Client: Here is the target, the cell division protein DivIVA from Aeromicrobium: MTTVPTPLFSMVRWREGYKAEEVDVFLAEVQRALAGRLPDHALAERIRSAVFTPVRLRPGYDMQQVDDHLDELHLLASQGHPRT

And here is the starting nanobody: DVQLVESGGGLVQAGGSLRLSCAASGFTGGFNILYWGRQAPGKGREWVSGILESNGLTAYASSVKGRFTISRDNAKNTLYLQMNNLKPEDTALYYCARVRISYYRGGNDYWGQGTQVTVSS

Predicted complex (target, then binder):
Amino acid sequence: MTTVPTPLFSMVRWREGYKAEEVDVFLAEVQRALAGRLPDHALAERIRSAVFTPVRLRPGYDMQQVDDHLDELHLLASQGHPRT
Amino acid sequence: DVQLVESGGGLVQAGGSLRLSCAASGFTGGFNILYWGRQAPGKGREWVSGILESNGLTAYASSVKGRFTISRDNAKNTLYLQMNNLKPEDTALYYCARVRISYYRGGNDYWGQGTQVTVSS
């Protein structure tokens, strides 16, 4: 598994979403750390333990889309990723 | 309560194969990631392989890639690790885990007790 690009997350407002700014900042940190090629179990644990603020009265990111992406990044951090 | 029970370990000669199983009971669902880890005598825990529940994506530690295969049987609620071309350095207690992650309010892990794999040279 190689670099996983950040998807365009849907914005939601009729249900809770994640605060987009928190997700964006965290993913930038994760992508920078994933530039390494070796397993990063500290990064994997950081992803596993991440918690984002829900929002409702303004647009936020679709929670399922963010969760799916973070689960994939967690797995990649656990493995270490080869260059492509 | 979730219980995880590993089986299939044993003594095998180098070059041999074993298939480990991890059966879950008391299952309530909601796990994101299933994985195998191992702990060799006198060493720390090592992540071995994982599989995403949502789409079946697999990953492997570099030390086992190409030799081990993780899989799941949903009907039996069982996780497998097929281990081929075993080496003495694969000798360890192998354990499975199921991880419930909630990026909304945190999650938790469930772990089995492990099954011993011993590879003789």

Where does it sit?

Consultant: Mostly along the target helix running through Asp67, Asp71, Leu75 and Gln79, which CDR1, CDR2 and framework residues cover. CDR3 reaches across to target Arg48 and the loops carrying Glu16 and Phe52. All structures and outcomes here are computed, not measured. Numbering is sequential along each chain, without an antibody scheme, and every substitution is in the binder.

Client: After leucine 52 to tyrosine and tyrosine 104 to phenylalanine, does it bind more or less avidly?

Consultant: Far less avidly, the prediction suggests. In CDR2, Leu52 rests against target Asp71, Glu72 and Leu75, while Tyr104 in CDR3 hydrogen-bonds to target Glu16. The variant has no reliable placement. A ring at 52 may crowd the helix, and phenylalanine lacks tyrosine's hydroxyl, so either could be responsible.

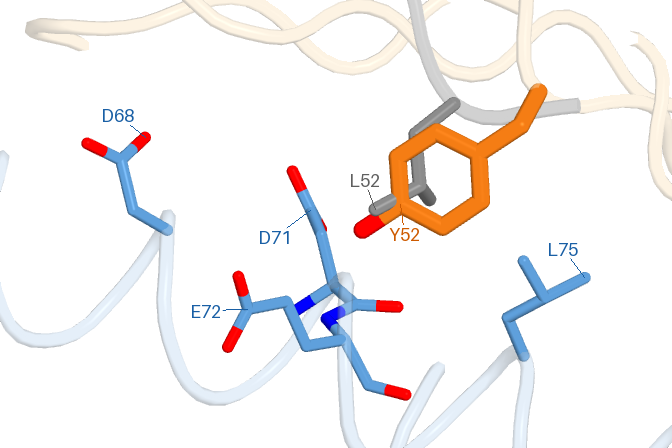
Leucine 52 to tyrosine beside target Asp71, Glu72 and Leu75, with the old side chain gray, the new one orange and target residues blue. Here and below, any dashes link polar atoms that lie close in one sampled model; the description keeps to bonds found in a majority of the models.

Client: Does asparagine 32 to tyrosine, with leucine 57 to tyrosine, compromise binding relative to the running best?

Consultant: Yes, a severe loss is predicted. Asn32 in CDR1 hydrogen-bonds to target Asp71, and Leu57 in CDR2 lies against target Glu72 and Leu75. With the tyrosines, no convincing complex forms, perhaps because the rings are too bulky there.

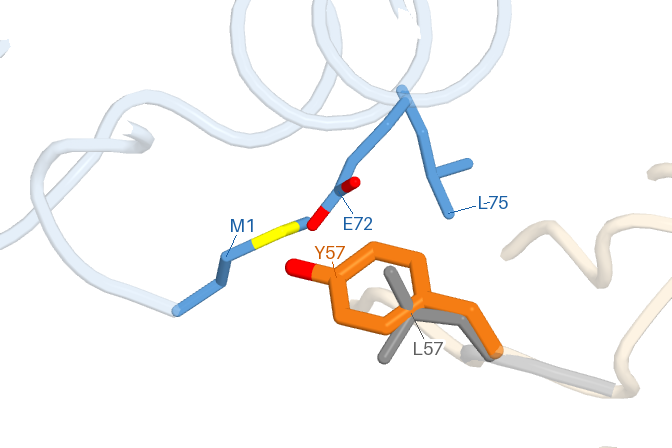
Leucine 57 to tyrosine, overlaid on the earlier pose, near target Glu72 and Leu75.

Client: How would you tag alanine 59 to aspartate plus serine 102 to glycine: better, worse or tie?

Consultant: Worse, by a wide predicted margin, with no settled pose. Ala59 in CDR2 nestles against target Leu75 and Gln79, where burying a charge would probably be costly. Ser102 only grazes target Ala50 and Val51, though glycine could loosen CDR3.

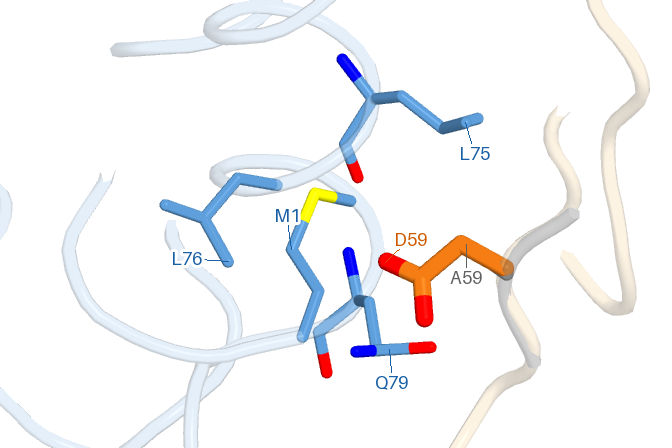
Alanine 59 to aspartate, overlaid on the earlier pose, near target Leu75, Leu76 and Gln79.

Client: I'm thinking about asparagine 32 to glutamine with isoleucine 33 to methionine. Worth it?

Consultant: Probably not; binding is predicted to fall sharply. The original CDR1 pair meets target Asp71 and His74, whereas the variant cannot be placed with confidence. Both substitutions keep similar chemistry but add reach, so length may matter here.

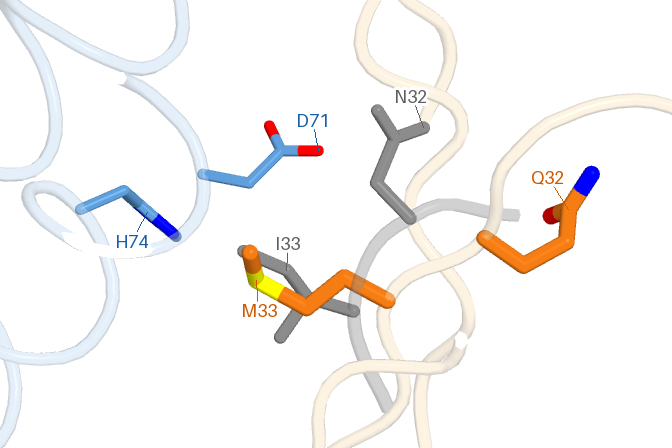
Asparagine 32 to glutamine and isoleucine 33 to methionine beside target Asp71 and His74.

Client: What's the effect of tyrosine 103 to threonine?

Consultant: Negative, as modelled. Tyr103 in CDR3 contacts target Ile47, Ala50, Phe52, Asp67 and Leu70, hydrogen-bonds to Asp71, and pairs backbone to backbone with Phe52. Threonine leaves the pose uncertain. It removes the ring and also branches right beside the backbone, which might disturb that pairing.

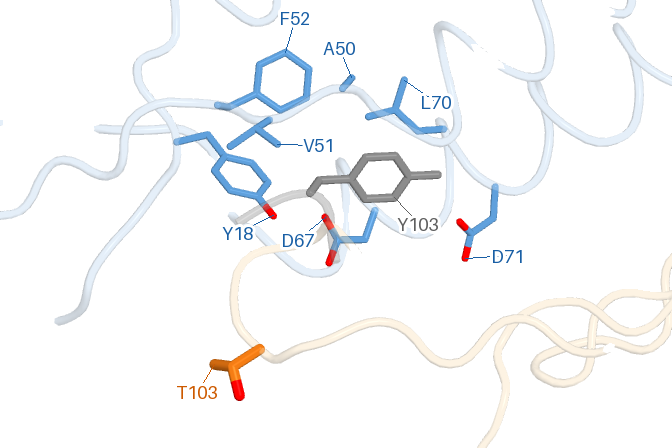
Tyrosine 103 to threonine, overlaid on the earlier pose, among target Phe52, Asp67, Leu70 and Asp71.

Client: After asparagine 32 to tyrosine and arginine 105 to tryptophan, is binding more or less avid?

Consultant: Less avid, by prediction, and no dependable pose emerges. Arg105 in CDR3 only brushes target Val51, so disrupting Asn32's hydrogen bond to target Asp71 is a plausible cause, though the tryptophan could contribute.

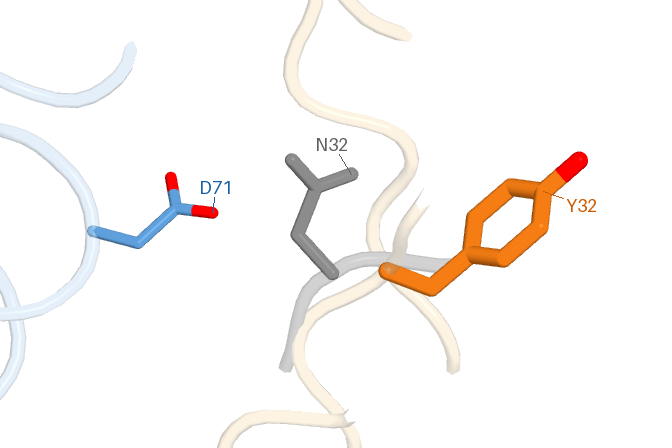
Asparagine 32 to tyrosine beside target Asp71.

Client: Does alanine 59 to leucine, with tyrosine 104 to arginine, compromise binding?

Consultant: Yes, it is expected to, and the new contacts are unclear. Leucine may overfill Ala59's space against target Leu75 and Gln79. Arginine replaces a ring lying on target Pro54 and Met63, but this pair cannot reveal its separate effect.

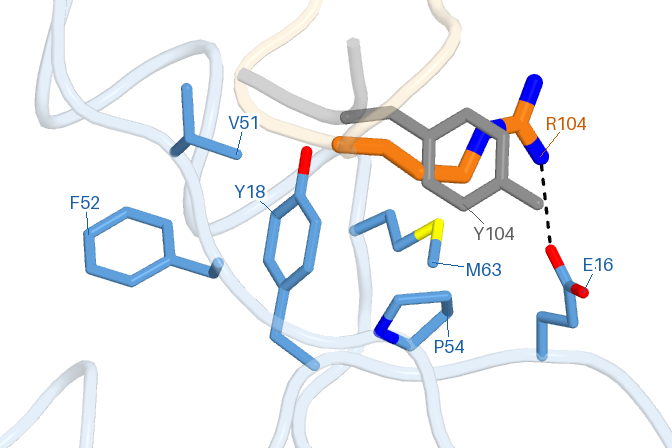
Tyrosine 104 to arginine near target Glu16, Tyr18, Pro54 and Met63.

Client: Better, worse or tie for isoleucine 51 to leucine?

Consultant: A predicted tie. Either side chain at this CDR2 position scarcely reaches target Leu75. Elsewhere, binder Leu52, Val99 and Tyr104 lose some packing without evident cost. The starting design remains the running best.

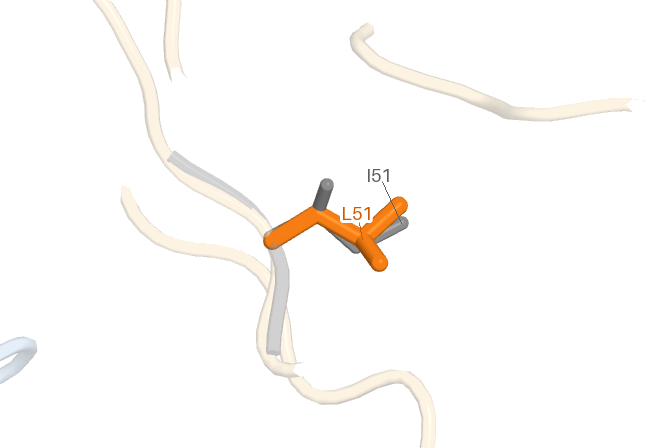
Isoleucine 51 to leucine, with no target residue close enough to draw.

Client: Is glycine 107 to tryptophan worth it?

Consultant: Probably, yes. A gain in binding is predicted. Gly107 in CDR3 has no lasting contact, whereas tryptophan lies against target Arg48 and Ser49 and hydrogen-bonds to Ser49. The added surface apparently outweighs the packing that binder Val99 loses with target Arg48, and binder Tyr104 with target Met63. Trp107 is carried forward.

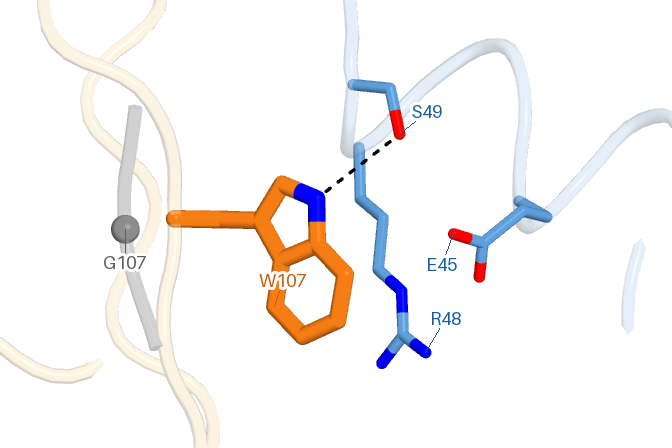
Glycine 107 to tryptophan beside target Glu45, Arg48 and Ser49.

Client: What do isoleucine 33 to leucine and valine 99 to alanine do to binding?

Consultant: Neutral, as computed. Leu33 only skims target His74, where isoleucine packs, and Ala99 in CDR3 gives up a faint touch on target Arg48. Other CDR3 packing shifts, and new backbone hydrogen bonds to target Tyr18 may offset the losses. Neither substitution is kept at this step.

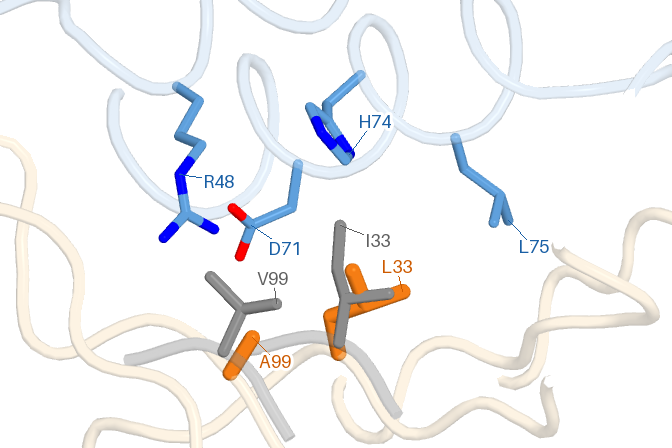
Isoleucine 33 to leucine and valine 99 to alanine near target Arg48, His74 and Leu75.

Client: After tyrosine 103 to alanine and aspartate 109 to glutamate, does it bind more or less avidly?

Consultant: More avidly, the prediction suggests. Ala103 gives up the ring's contacts with target Ile47, Leu70 and Asp71 but keeps the backbone pairing with Phe52. It also forms backbone hydrogen bonds to target Tyr18 and Asp67, while binder Ile101 takes over packing against target Leu70. Glu109 in CDR3 retains aspartate's salt bridge to target Arg48. A smaller residue at 103 may let the loop settle closer, although neither substitution is isolated. Both join the running best.

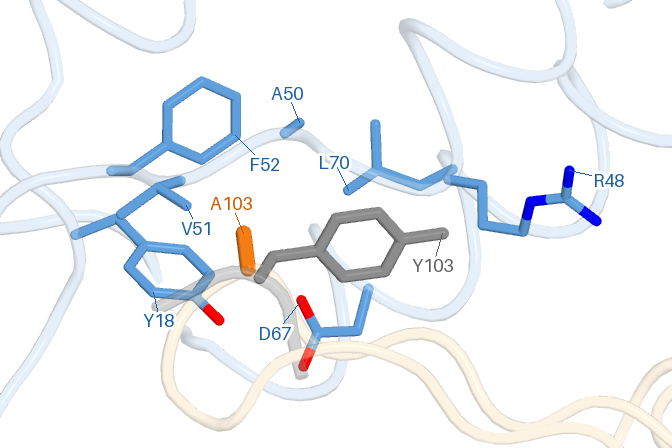
Tyrosine 103 to alanine among target Tyr18, Val51, Phe52 and Asp67.

Client: Does tryptophan 107 to aspartate compromise binding relative to the running best?

Consultant: Yes, predicted binding falls. Aspartate still touches target Arg48 and even adds a salt bridge. A charge pair must compete with water, so it probably repays less here than a broad ring laid along the arginine.

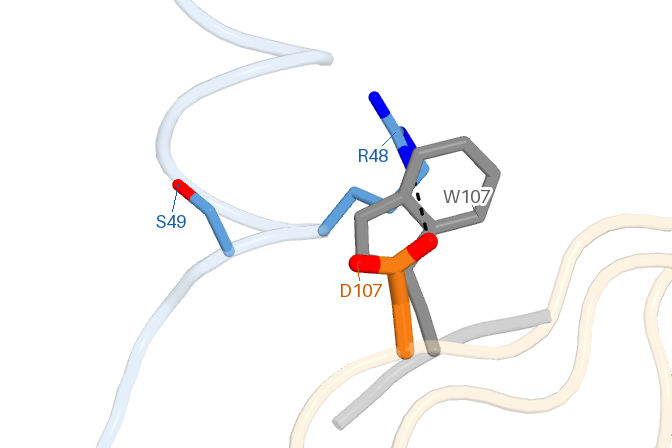
Tryptophan 107 to aspartate beside target Arg48 and Ser49.

Client: Which tag fits leucine 52 to glutamine with serine 102 to aspartate?

Consultant: Worse, and greatly so in the prediction, which finds no trustworthy pose. Glutamine puts a polar group where Leu52 meets target Leu75. Ser102 lies near target Asp67, which could repel an aspartate. Either might account for it.

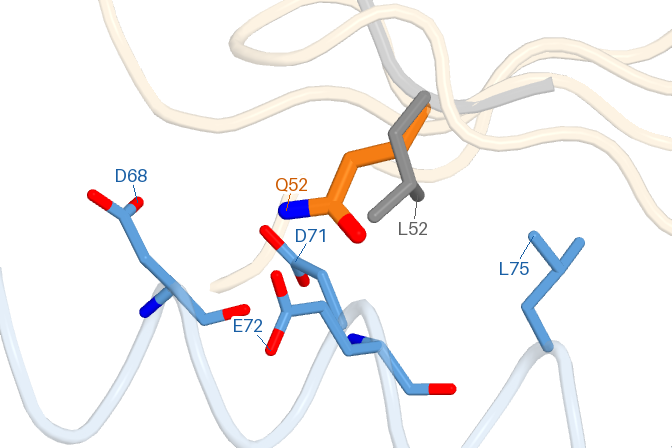
Leucine 52 to glutamine, overlaid on the earlier pose, near target Asp71, Glu72 and Leu75.

Client: Would alanine 103 to valine be worthwhile?

Consultant: Probably not; a steep drop in binding is predicted. Valine holds none of alanine's contacts with target Tyr18, Val51, Phe52 and Asp67. Binder Ile101 also leaves target Arg48, Leu70 and His74, and new contacts from binder Tyr104 and Arg105 do not compensate. Since tyrosine and alanine both fit while threonine and valine fare poorly, branching beside the backbone looks a likelier problem than size.

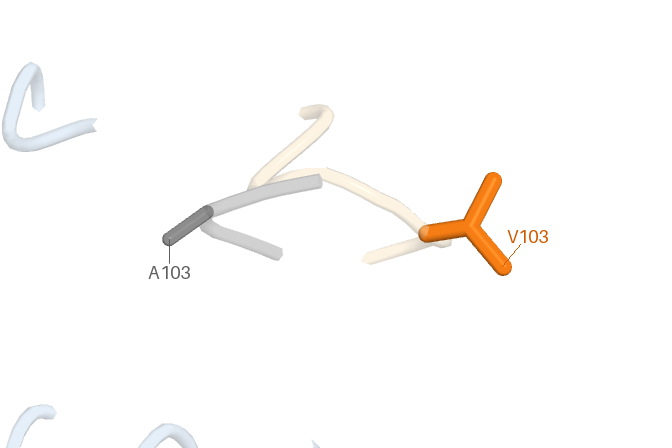
Alanine 103 to valine, with the old binder overlaid on the new pose and no target residue close enough to draw.

Client: What's the effect of valine 99 to alanine with tyrosine 104 to arginine?

Consultant: Positive, as predicted. Arg104 keeps tyrosine's contacts with target Tyr18, Pro54 and Met63 and adds a salt bridge to Glu16, its long stem supplying packing and its tip charge. Position 99 has no stable contact before or after. Binder Ile101 gains contacts with target Ile47 and Asp71, while binder Ile33 loses target His74 and binder Glu109 loses its salt bridge.

The credit cannot be divided, and arginine's earlier setback may reflect its partner, Leu59, or the different CDR3 around it. Both substitutions are carried forward.

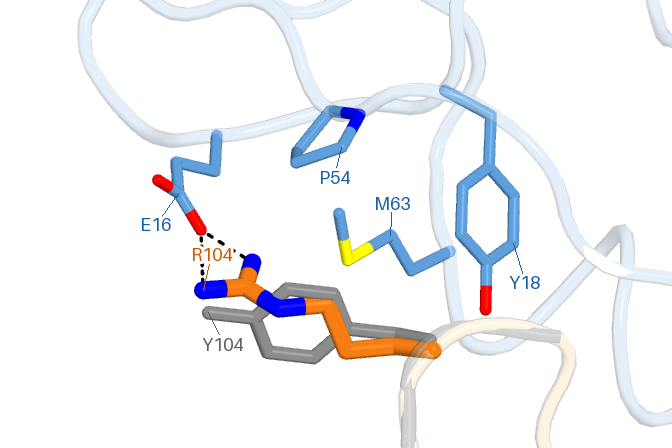
Tyrosine 104 to arginine beside target Glu16, Tyr18, Pro54 and Met63.

Client: After glycine 50 to valine and arginine 100 to asparagine, is binding more or less avid?

Consultant: Far less avid, as modelled, with no credible placement. Arg100 in CDR3 forms salt bridges to target Asp68 and Asp71, which short, neutral asparagine cannot replace. Gly50 in CDR2 just reaches target Leu75, so valine might also crowd that spot.

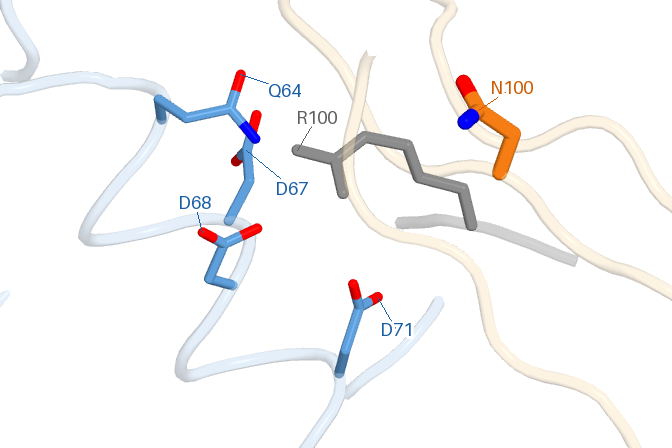
Arginine 100 to asparagine, overlaid on the earlier pose, near target Asp67, Asp68 and Asp71.

Client: Which design comes out best overall?

Consultant: The one carrying Ala99, Ala103, Arg104, Trp107 and Glu109. It is predicted to bind far better than the start, with moderate confidence in its interface.

Its sequence is: DVQLVESGGGLVQAGGSLRLSCAASGFTGGFNILYWGRQAPGKGREWVSGILESNGLTAYASSVKGRFTISRDNAKNTLYLQMNNLKPEDTALYYCARARISARRGWNEYWGQGTQVTVSS

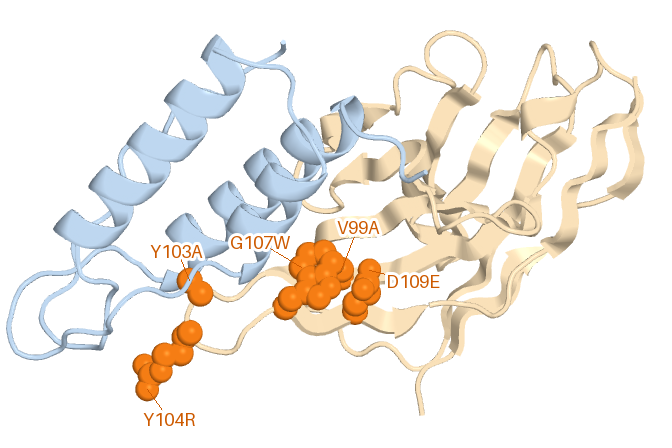
The whole final complex, with the target pale blue, the binder pale orange and side chains that differ from the start as orange spheres.

Client: So what does this target want from a binder?

Consultant: The predictions favor modest hydrophobic side chains around target Leu75, supplied by binder Leu52, Leu57 and Ala59, with framework Trp47 against target Ser78 and Gln79. They also favor partners for the target's acids: binder Asn32 for Asp71, binder Arg100 for Asp68 and Asp71, and binder Arg104 for Glu16. Elsewhere in CDR3, they favor Ile101 packed between the target's helices, alanine at 103 with its backbone paired to target Phe52, and a broad aromatic at 107 over target Arg48.

The clearest things to avoid are threonine or valine at 103 and aspartate in place of Trp107. Enlarging residues 32, 52, 57 or 59, adding polarity beside target Leu75 and removing binder Arg100 also look unfavorable, though that evidence comes only from paired substitutions.